Tuning an antibody against a DUF3572 protein

The starting design is an antibody Fv that sits against helices and loops of a DUF3572 domain-containing protein from Aureimonas ureilytica.

Target: MRDRKTRSGKDAETIGIEALSFLASDQDLMQRFLDVTGIEADEVRTLVSHQSFFVGVLDFISAHEPTLMTFCGFAALQPDEVSNARRKLDAGW

Starting design: VH: EVQLVQSGAEVKKPGESLRISCKGSGYDFTRYSIEWVRQMPGKGLEWMGDISSSDSKITYSPSFQGHVTISADKSISTAYLQWSSLKASDTAMYYCARIDVQILFALYYWGQGTLVTVSS VL: DIVMTQTPLSLPVTPGEPASISCKSSQSLLHERLRKNVLTWYLQKPGQSPQLLIYWASNRASGVPDRFSGSGSGTDFTLKISRVEAEDVGVYYCQNFGPDTLTFGQGTKLEIK

The two are predicted to dock like this:
């Protein structure tokens, strides 16, 4: 089992990008994200230029704890790094 | 299972009208645009344009603007490509395609193609 | 508009030997926020619809053999086949999926000689 106290040091922008990559790695997750948000899949290529889109991605992942924990494994993150990244992206950092 | 099934091959004369179709199944048609791609005999792939299935917004490649009409009927999960007056130069294979939700920036799902032959 | 230029346009290869295809774009394909190159490779086998091979310049699509690899960044990209097999015959296309338009390269026809 991975040591959960090890921090990645990744910045918020990197965490947002990895969260999108995580969704993109699982067809069912990505489809649920698009369904919940009402976003068309081809709008994503425009939306990825905006930080608010990545806030939405992190919110979706964080809304379901098993999904959040799977993402943390995928990206080698602690859960509080995800919430910190979401806060920074939402603040415009 | 995601499928894009296109209407059958067409043989037409110049000046005739034509509408070909692409029916999507195995997914929510309103969540994905349908892309149209032309391949003239012995030539490469050319993007023609797309239609958003949810709001019917259409984007045309500049090379095809005014030459074809793209449309859709979301009640039957079908996109259309239409000519009001065919030319011999419209002879080509026409594909519909859609992105994959996991990849986003690549056309993963392709229809089987519709061969349109326009000759006198 | 972005121009995608492939070389060579025709590529005869002996089975078992490597093959290399170049794709150059008129503008950088690096997406600043994503930090990824938006460059895609397709194979169209004879009589078939195109099929996805590589996305994000270097990621193999599901089911694509590991003898296919993509590399490059910015404006210069390469598709390599480490050992060509008979089933690799067809036309290879690079493509950029931009915000407004999609642009294909001219294609590279790979043939067994």
């Amino acid at each position: 089992m991975r040591d959960r106290k090890t921090r990645s040091g990744k910045d918020a922008e990197t965490i947002g990008i990895e969260a999108l990559s995580f969704l993109a790695s699982d067809q069912d997750l990505m489809q649920r994200f698009l369904d919940v948000t009402g976003i068309e899949a081809d709008e994503v290529r425009t939306l990825v230029s905006h930080q608010s889109f990545f806030v939405g991605v992190l919110d979706f992942i964080s809304a379901h704890e098993p999904t959040l924990m799977t993402f943390c494994g995928f990206a080698a993150l602690q859960p509080d790094e995800v919430s910190n990244a979401r806060r920074k992206l939402d603040a415009g950092w | 299972e995601v499928q894009l099934v296109q209407s059958g091959a067409e043989v037409k004369k110049p000046g005739e009208s034509l509408r070909i179709s692409c029916k999507g199944s195995g997914y929510d048609f309103t969540r994905y645009s349908i892309e149209w791609v032309r391949q003239m005999p012995g030539k490469g792939l050319e993007w023609m344009g797309d239609i958003s299935s949810s709001d019917s917004k259409i984007t045309y490649s500049p090379s095809f603007q005014g030459h074809v009409t793209i449309s859709a009927d979301k009640s039957i999960s079908t996109a259309y490509l239409q000519w009001s007056s065919l030319k011999a130069s419209d002879t080509a294979m026409y594909y519909c395609a859609r992105i994959d939700v996991q990849i986003l920036f690549a056309l993963y799902y392709w229809g089987q193609g519709t061969l349109v032959t326009v000759s006198s | 508009d972005i121009v995608m230029t492939q070389t060579p346009l025709s590529l005869p290869v002996t089975p078992g030997e490597p093959a290399s295809i170049s794709c150059k774009s008129s503008q950088s394909l690096l997406h600043e926020r994503l930090r990824k190159n938006v460059l895609t490779w397709y194979l169209q086998k004879p009589g078939q619809s195109p099929q996805l091979l590589i996305y994000w310049a270097s990621n193999r699509a599901s089911g694509v053999p590991d003898r296919f690899s993509g590399s490059g960044s910015g404006t210069d990209f390469t598709l390599k086949i480490s050992r060509v097999e008979a089933e690799d015959v067809g036309v290879y296309y690079c493509q950029n999926f931009g915000p407004d338009t999609l642009t294909f390269g001219q294609g590279t026809k790979l043939e067994i000689k």

With each chain numbered sequentially, heavy-chain CDR-H1 and CDR-H2 face the target's acidic Glu40 and Asp42, CDR-H3 and light-chain CDR-L3 meet its Arg45, and CDR-L1 reaches its Asp11 and Val48. All structures and binding effects here are computed, and none has been tested experimentally.

1. Heavy-chain Thr30 grazes target Glu40, while light-chain Arg33 hydrogen-bonds to the target's Ser49 backbone and rests against its Gln51 and Phe54. Does the antibody attach better with T30W and R33I? No, it is predicted to attach less well. No reliable pose emerges to show which mutation is responsible.

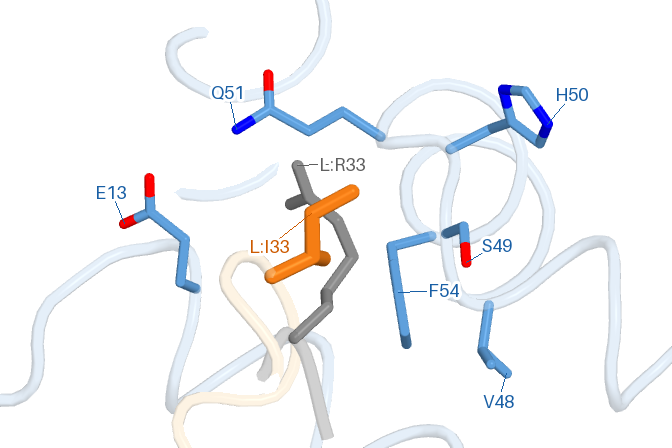
Light-chain R33I, with the old side chain gray and the new one orange, near target Ser49, Gln51 and Phe54 in blue. Throughout, dashed lines are the polar contacts of just the one model drawn; only those that persist from model to model count as bonds in the text.

2. Heavy-chain Ser53 skims target Glu40, and heavy-chain Gln102 contacts the target's Ala24 and Gln27 and hydrogen-bonds to its Ser25 backbone. What do S53K and Q102H do to complex formation? They are predicted to disfavor it. The candidate's placement is too uncertain to explain why.

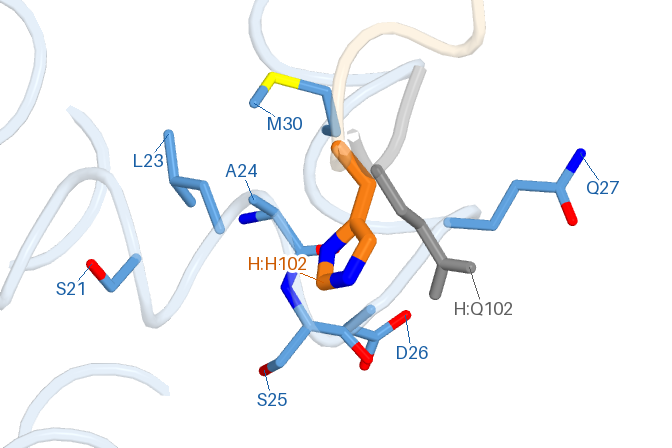
Heavy-chain Q102H, laid onto the earlier design's pose, near target Ala24, Ser25 and Gln27.

3. Heavy-chain Ser52 hydrogen-bonds to target Glu40, and light-chain Leu34 leans on target Val48. Do S52D and L34I favor binding? They strongly disfavor predicted binding. Aspartate may be repelled by the acidic patch, but with paired mutations and no dependable pose, that is conjecture.

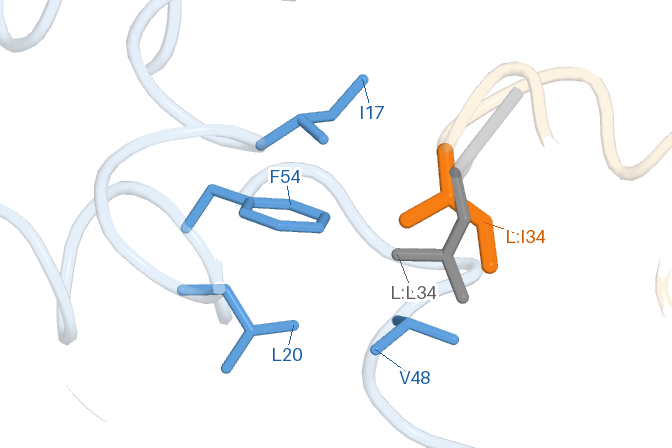
Light-chain L34I near target Val48 and Phe54.

4. Heavy-chain Phe105 lies against target Arg45. Is attachment better after F105I alone? No, it is predicted to be far weaker. The pose is unresolved, though a flat ring plausibly supports arginine better than a smaller, branched side chain does.

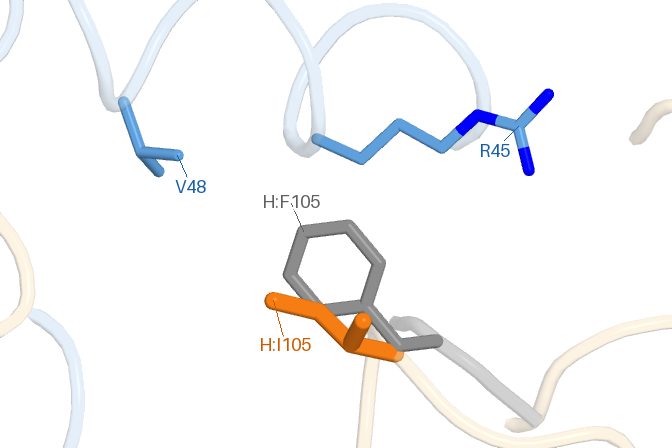
Heavy-chain F105I near target Arg45 and Val48.

5. Heavy-chain Tyr109 has no lasting target contact, while light-chain Gly98 hydrogen-bonds through its backbone to target Arg45. How do Y109F and G98E affect complex formation? It is predicted to be about unchanged, so the starting design remains the running best. Phe109 makes no lasting contact either, and Glu98 only brushes Arg45, suggesting that the bond is dispensable in this setting.

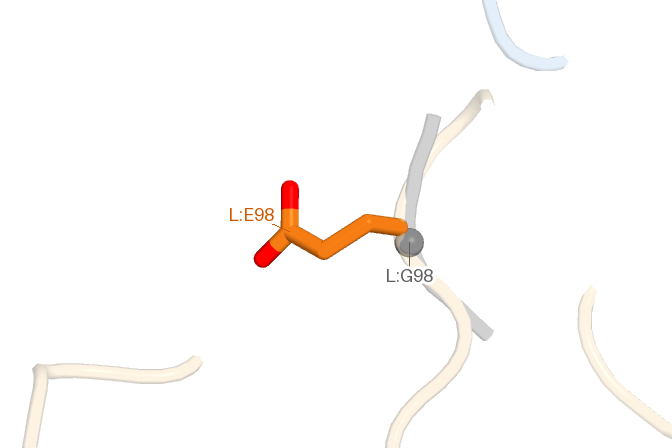
Light-chain G98E, with no target residue close enough to draw.

6. Heavy-chain Ser53 still skims target Glu40, and heavy-chain Gln102 meets target Ala24, Ser25 and Gln27. Do S53L and Q102N favor binding? They are predicted to, and this candidate becomes the running best. Leu53 makes a backbone hydrogen bond to target Asp42, and Asn102 rests on target Ala24 and Met30. Asp42 also leaves heavy-chain Ser33 and bonds with heavy-chain Ser52 and Arg31, the latter gaining a salt bridge to target Glu40. This rearrangement may explain the gain, but neither mutation can be credited alone.

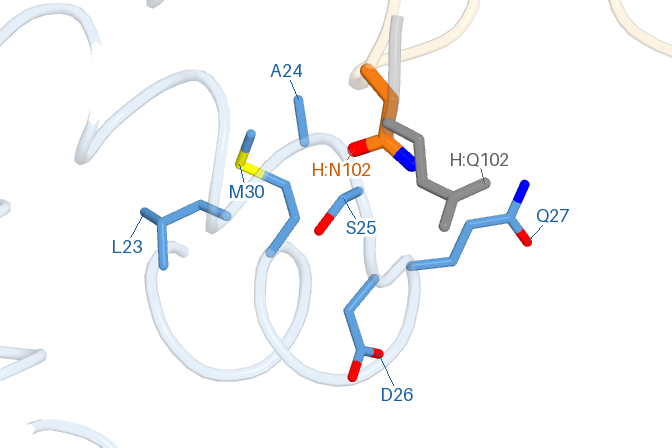
Heavy-chain Q102N near target Ala24, Gln27 and Met30.

7. Heavy-chain Ser52 now hydrogen-bonds to target Asp42. Does the antibody attach better with S52A? Yes, predicted attachment improves, and the mutation is carried forward. Ala52 sits against Asp42, while hydrogen bonds form from heavy-chain Asn102 to the target's Ala24 backbone and from light-chain Gly98 to target Arg45. A compact fit seems to matter more here than a hydroxyl group.

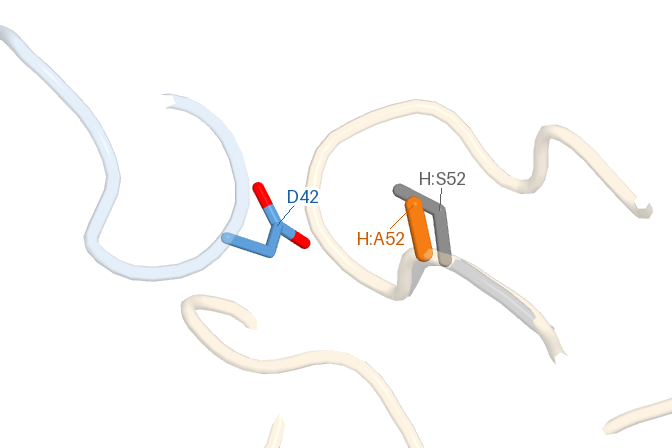
Heavy-chain S52A beside target Asp42.

8. Heavy-chain Ser33 now scarcely reaches target Asp42, and light-chain Lys36 has no consistent target partner. What happens to complex formation with S33P and K36R? It is predicted to be strongly disfavored. Pro33 presses on Asp42 and Arg36 grazes target Ile17 and Ser21, but heavy-chain Leu53 loses its bond to Asp42. Rigid proline may disturb the neighboring loops, although its effect is not isolated.

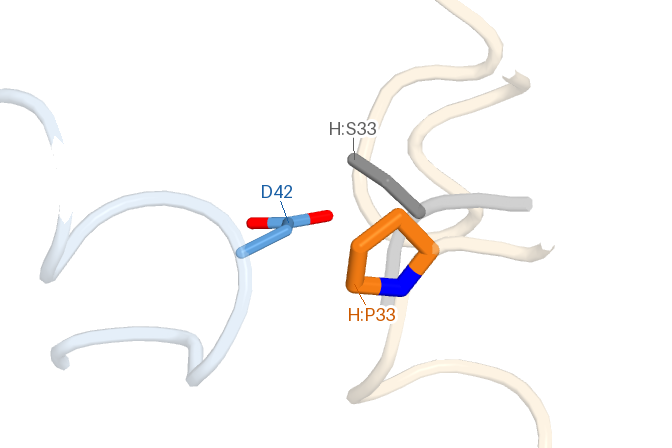
Heavy-chain S33P beside target Asp42.

9. Heavy-chain Val101 contacts target Ala41, and light-chain Phe97 lies against target Arg45. Do V101I and F97M favor or disfavor binding? They favor it in the prediction, and both join the running best. Ile101 reaches target Met30, Leu34 and Val44 as well as Ala41, and Met97 keeps the Arg45 contact, though heavy-chain Asn102 loses its hydrogen bond. Isoleucine's extra carbon probably fills this hydrophobic patch better, but methionine may also contribute.

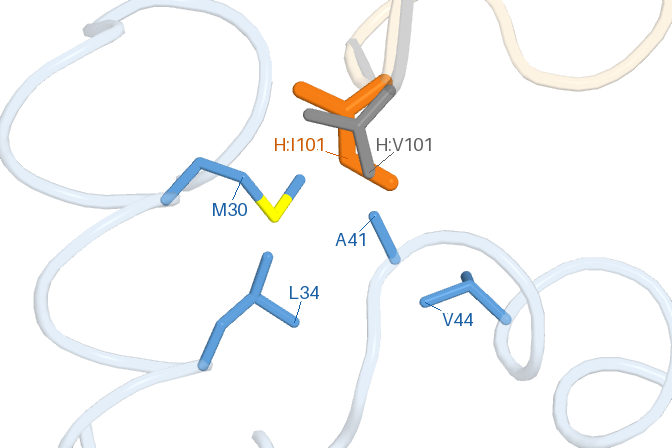
Heavy-chain V101I among target Met30, Leu34, Ala41 and Val44.

10. Light-chain Leu34 touches target Val48 and Phe54, and light-chain Gly98 bonds to target Arg45. Does attachment improve with L34V and G98E? No, it is predicted to be much poorer. Val34 loses Phe54 and Glu98 hardly meets Arg45, which gains salt bridges to heavy-chain Glu35 and Asp50. Since G98E was tolerated earlier, valine's shorter reach is the likelier cause, though the surrounding design has changed.

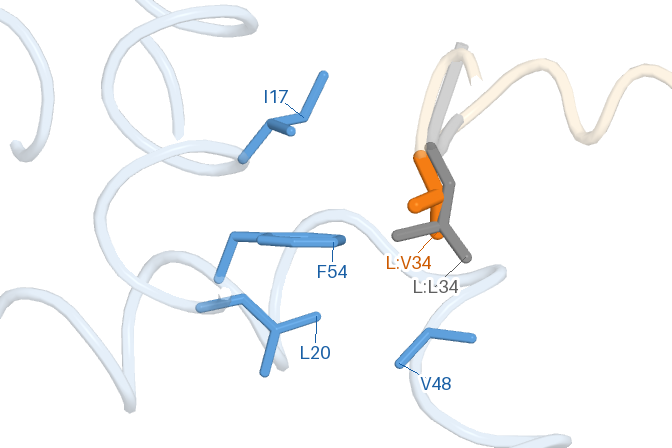
Light-chain L34V near target Val48 and Phe54.

11. Heavy-chain Phe105 now covers target Arg45 and Val48, and light-chain Gly98 bonds to that same arginine. How does complex formation respond to F105I with G98D? It is predicted to suffer greatly. Asp98 preserves the backbone bond, but Ile105 loses Val48. Heavy-chain Ile101 also leaves target Leu34, and heavy-chain Leu104 trades target Val44 for Leu20, suggesting disrupted CDR-H3 packing.

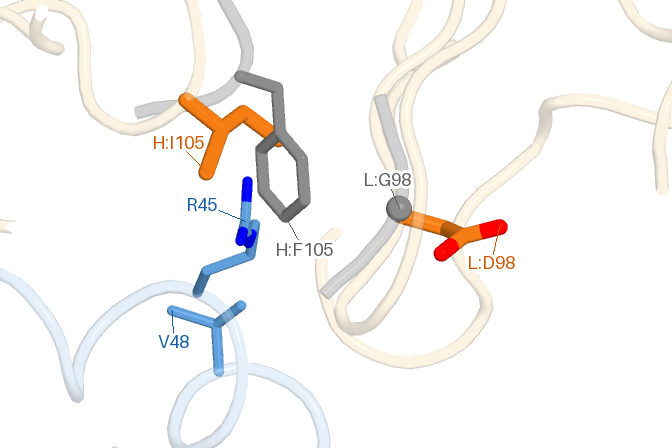
Heavy-chain F105I and light-chain G98D near target Arg45 and Val48.

12. Light-chain Arg33 lies along target Val48, Ser49 and Phe54 and hydrogen-bonds to target Gln51, while light-chain Gly98 holds target Arg45. Do R33G and G98D favor binding? They are predicted to disfavor it. Gly33 and Asp98 make only glancing contacts. Removing arginine's long side chain probably costs packing, though aspartate may share the blame.

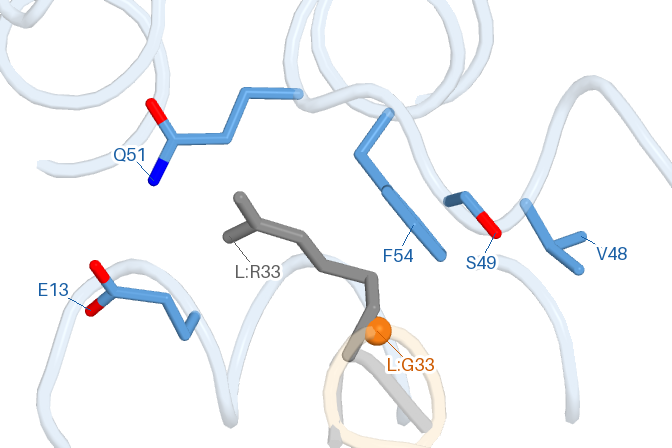
Light-chain R33G near target Val48, Ser49, Gln51 and Phe54.

13. Heavy-chain Leu53 bonds through its backbone to target Asp42, and heavy-chain Ile99 just reaches target Arg45. Will the antibody attach better with L53R and I99P? No, it is expected to attach far less well. Arg53 keeps the bond and adds a salt bridge to target Glu43, and Pro99 still grazes Arg45, but heavy-chain Ile101 loses target Val44. These contacts hardly explain so large a drop; proline may strain CDR-H3.

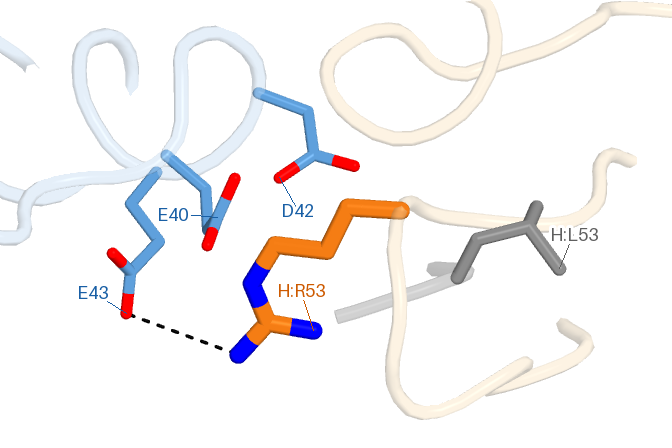
Heavy-chain L53R near target Glu40, Asp42 and Glu43.

14. Heavy-chain Tyr32 rests on target Ala41. Light-chain Arg35 forms a salt bridge with the target's Asp11, hydrogen-bonds to its Thr14 and touches its Ile17. What do Y32H and R35E mean for complex formation? It is predicted to be heavily disfavored. His32 keeps Ala41, but Glu35 retains only Ile17. Reversing the charge beside an acidic residue is the likely cost.

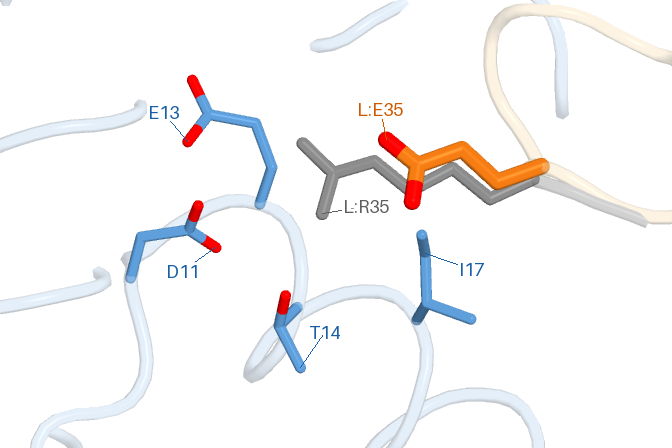
Light-chain R35E near target Asp11, Glu13, Thr14 and Ile17.

15. Heavy-chain Phe105 still lies against target Arg45 and Val48. Does F105I alone favor binding in the running best? It disfavors predicted binding. Ile105 holds no stable target contact, supporting the inference that this site needs the ring's reach.

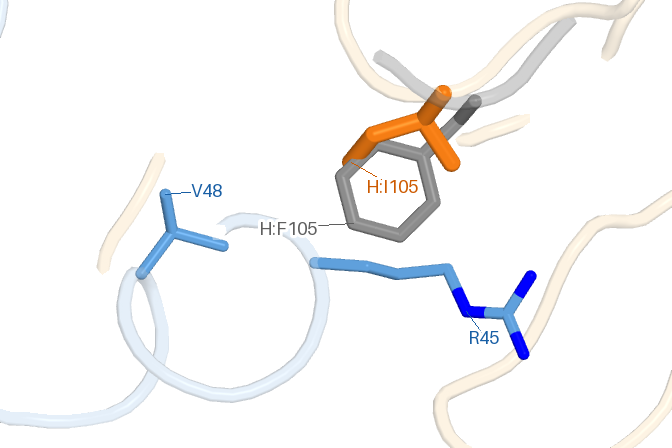
Heavy-chain F105I beside target Arg45 and Val48.

The overall best is candidate 9, which carries heavy-chain S52A, S53L, V101I and Q102N with light-chain F97M. It is predicted to bind far better than the starting design, and its interface is modeled with confidence.

Final design: VH: EVQLVQSGAEVKKPGESLRISCKGSGYDFTRYSIEWVRQMPGKGLEWMGDIALSDSKITYSPSFQGHVTISADKSISTAYLQWSSLKASDTAMYYCARIDINILFALYYWGQGTLVTVSS VL: DIVMTQTPLSLPVTPGEPASISCKSSQSLLHERLRKNVLTWYLQKPGQSPQLLIYWASNRASGVPDRFSGSGSGTDFTLKISRVEAEDVGVYYCQNMGPDTLTFGQGTKLEIK

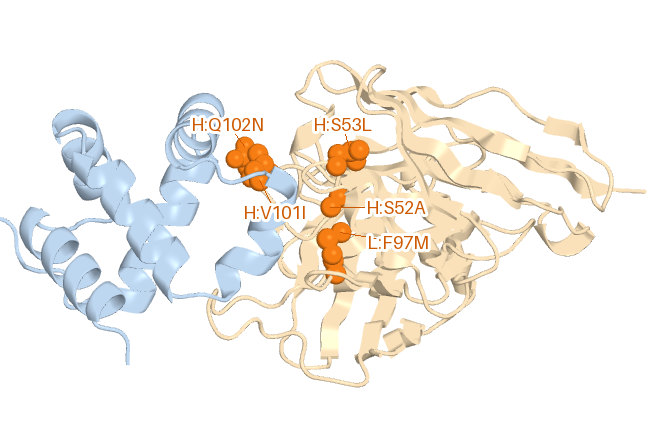
The final complex, with the target pale blue, the antibody pale orange and the changed side chains as orange spheres.

Against this target, the predictions favor hydrophobic bulk in heavy-chain CDR-H3: isoleucine at 101 for the patch around target Met30 and Val44, and an aromatic ring at 105 against target Arg45 and Val48. Near target Asp42, they favor a small, uncharged heavy-chain residue 52 amid backbone hydrogen bonds. Heavy-chain Leu53, Ile101 and Asn102 and light-chain Met97 are supported only as members of pairs.

The favored design also keeps positive charge facing target acids, through heavy-chain Arg31 and light-chain Arg35, and long side chains at light-chain 33 and 34 over target Val48 and Phe54. The predictions argue against isoleucine at heavy-chain 105 and, less certainly because the mutations were paired, against shortening light-chain 33 or 34, acids at heavy-chain 52 or light-chain 35, and proline at heavy-chain 33 or 99.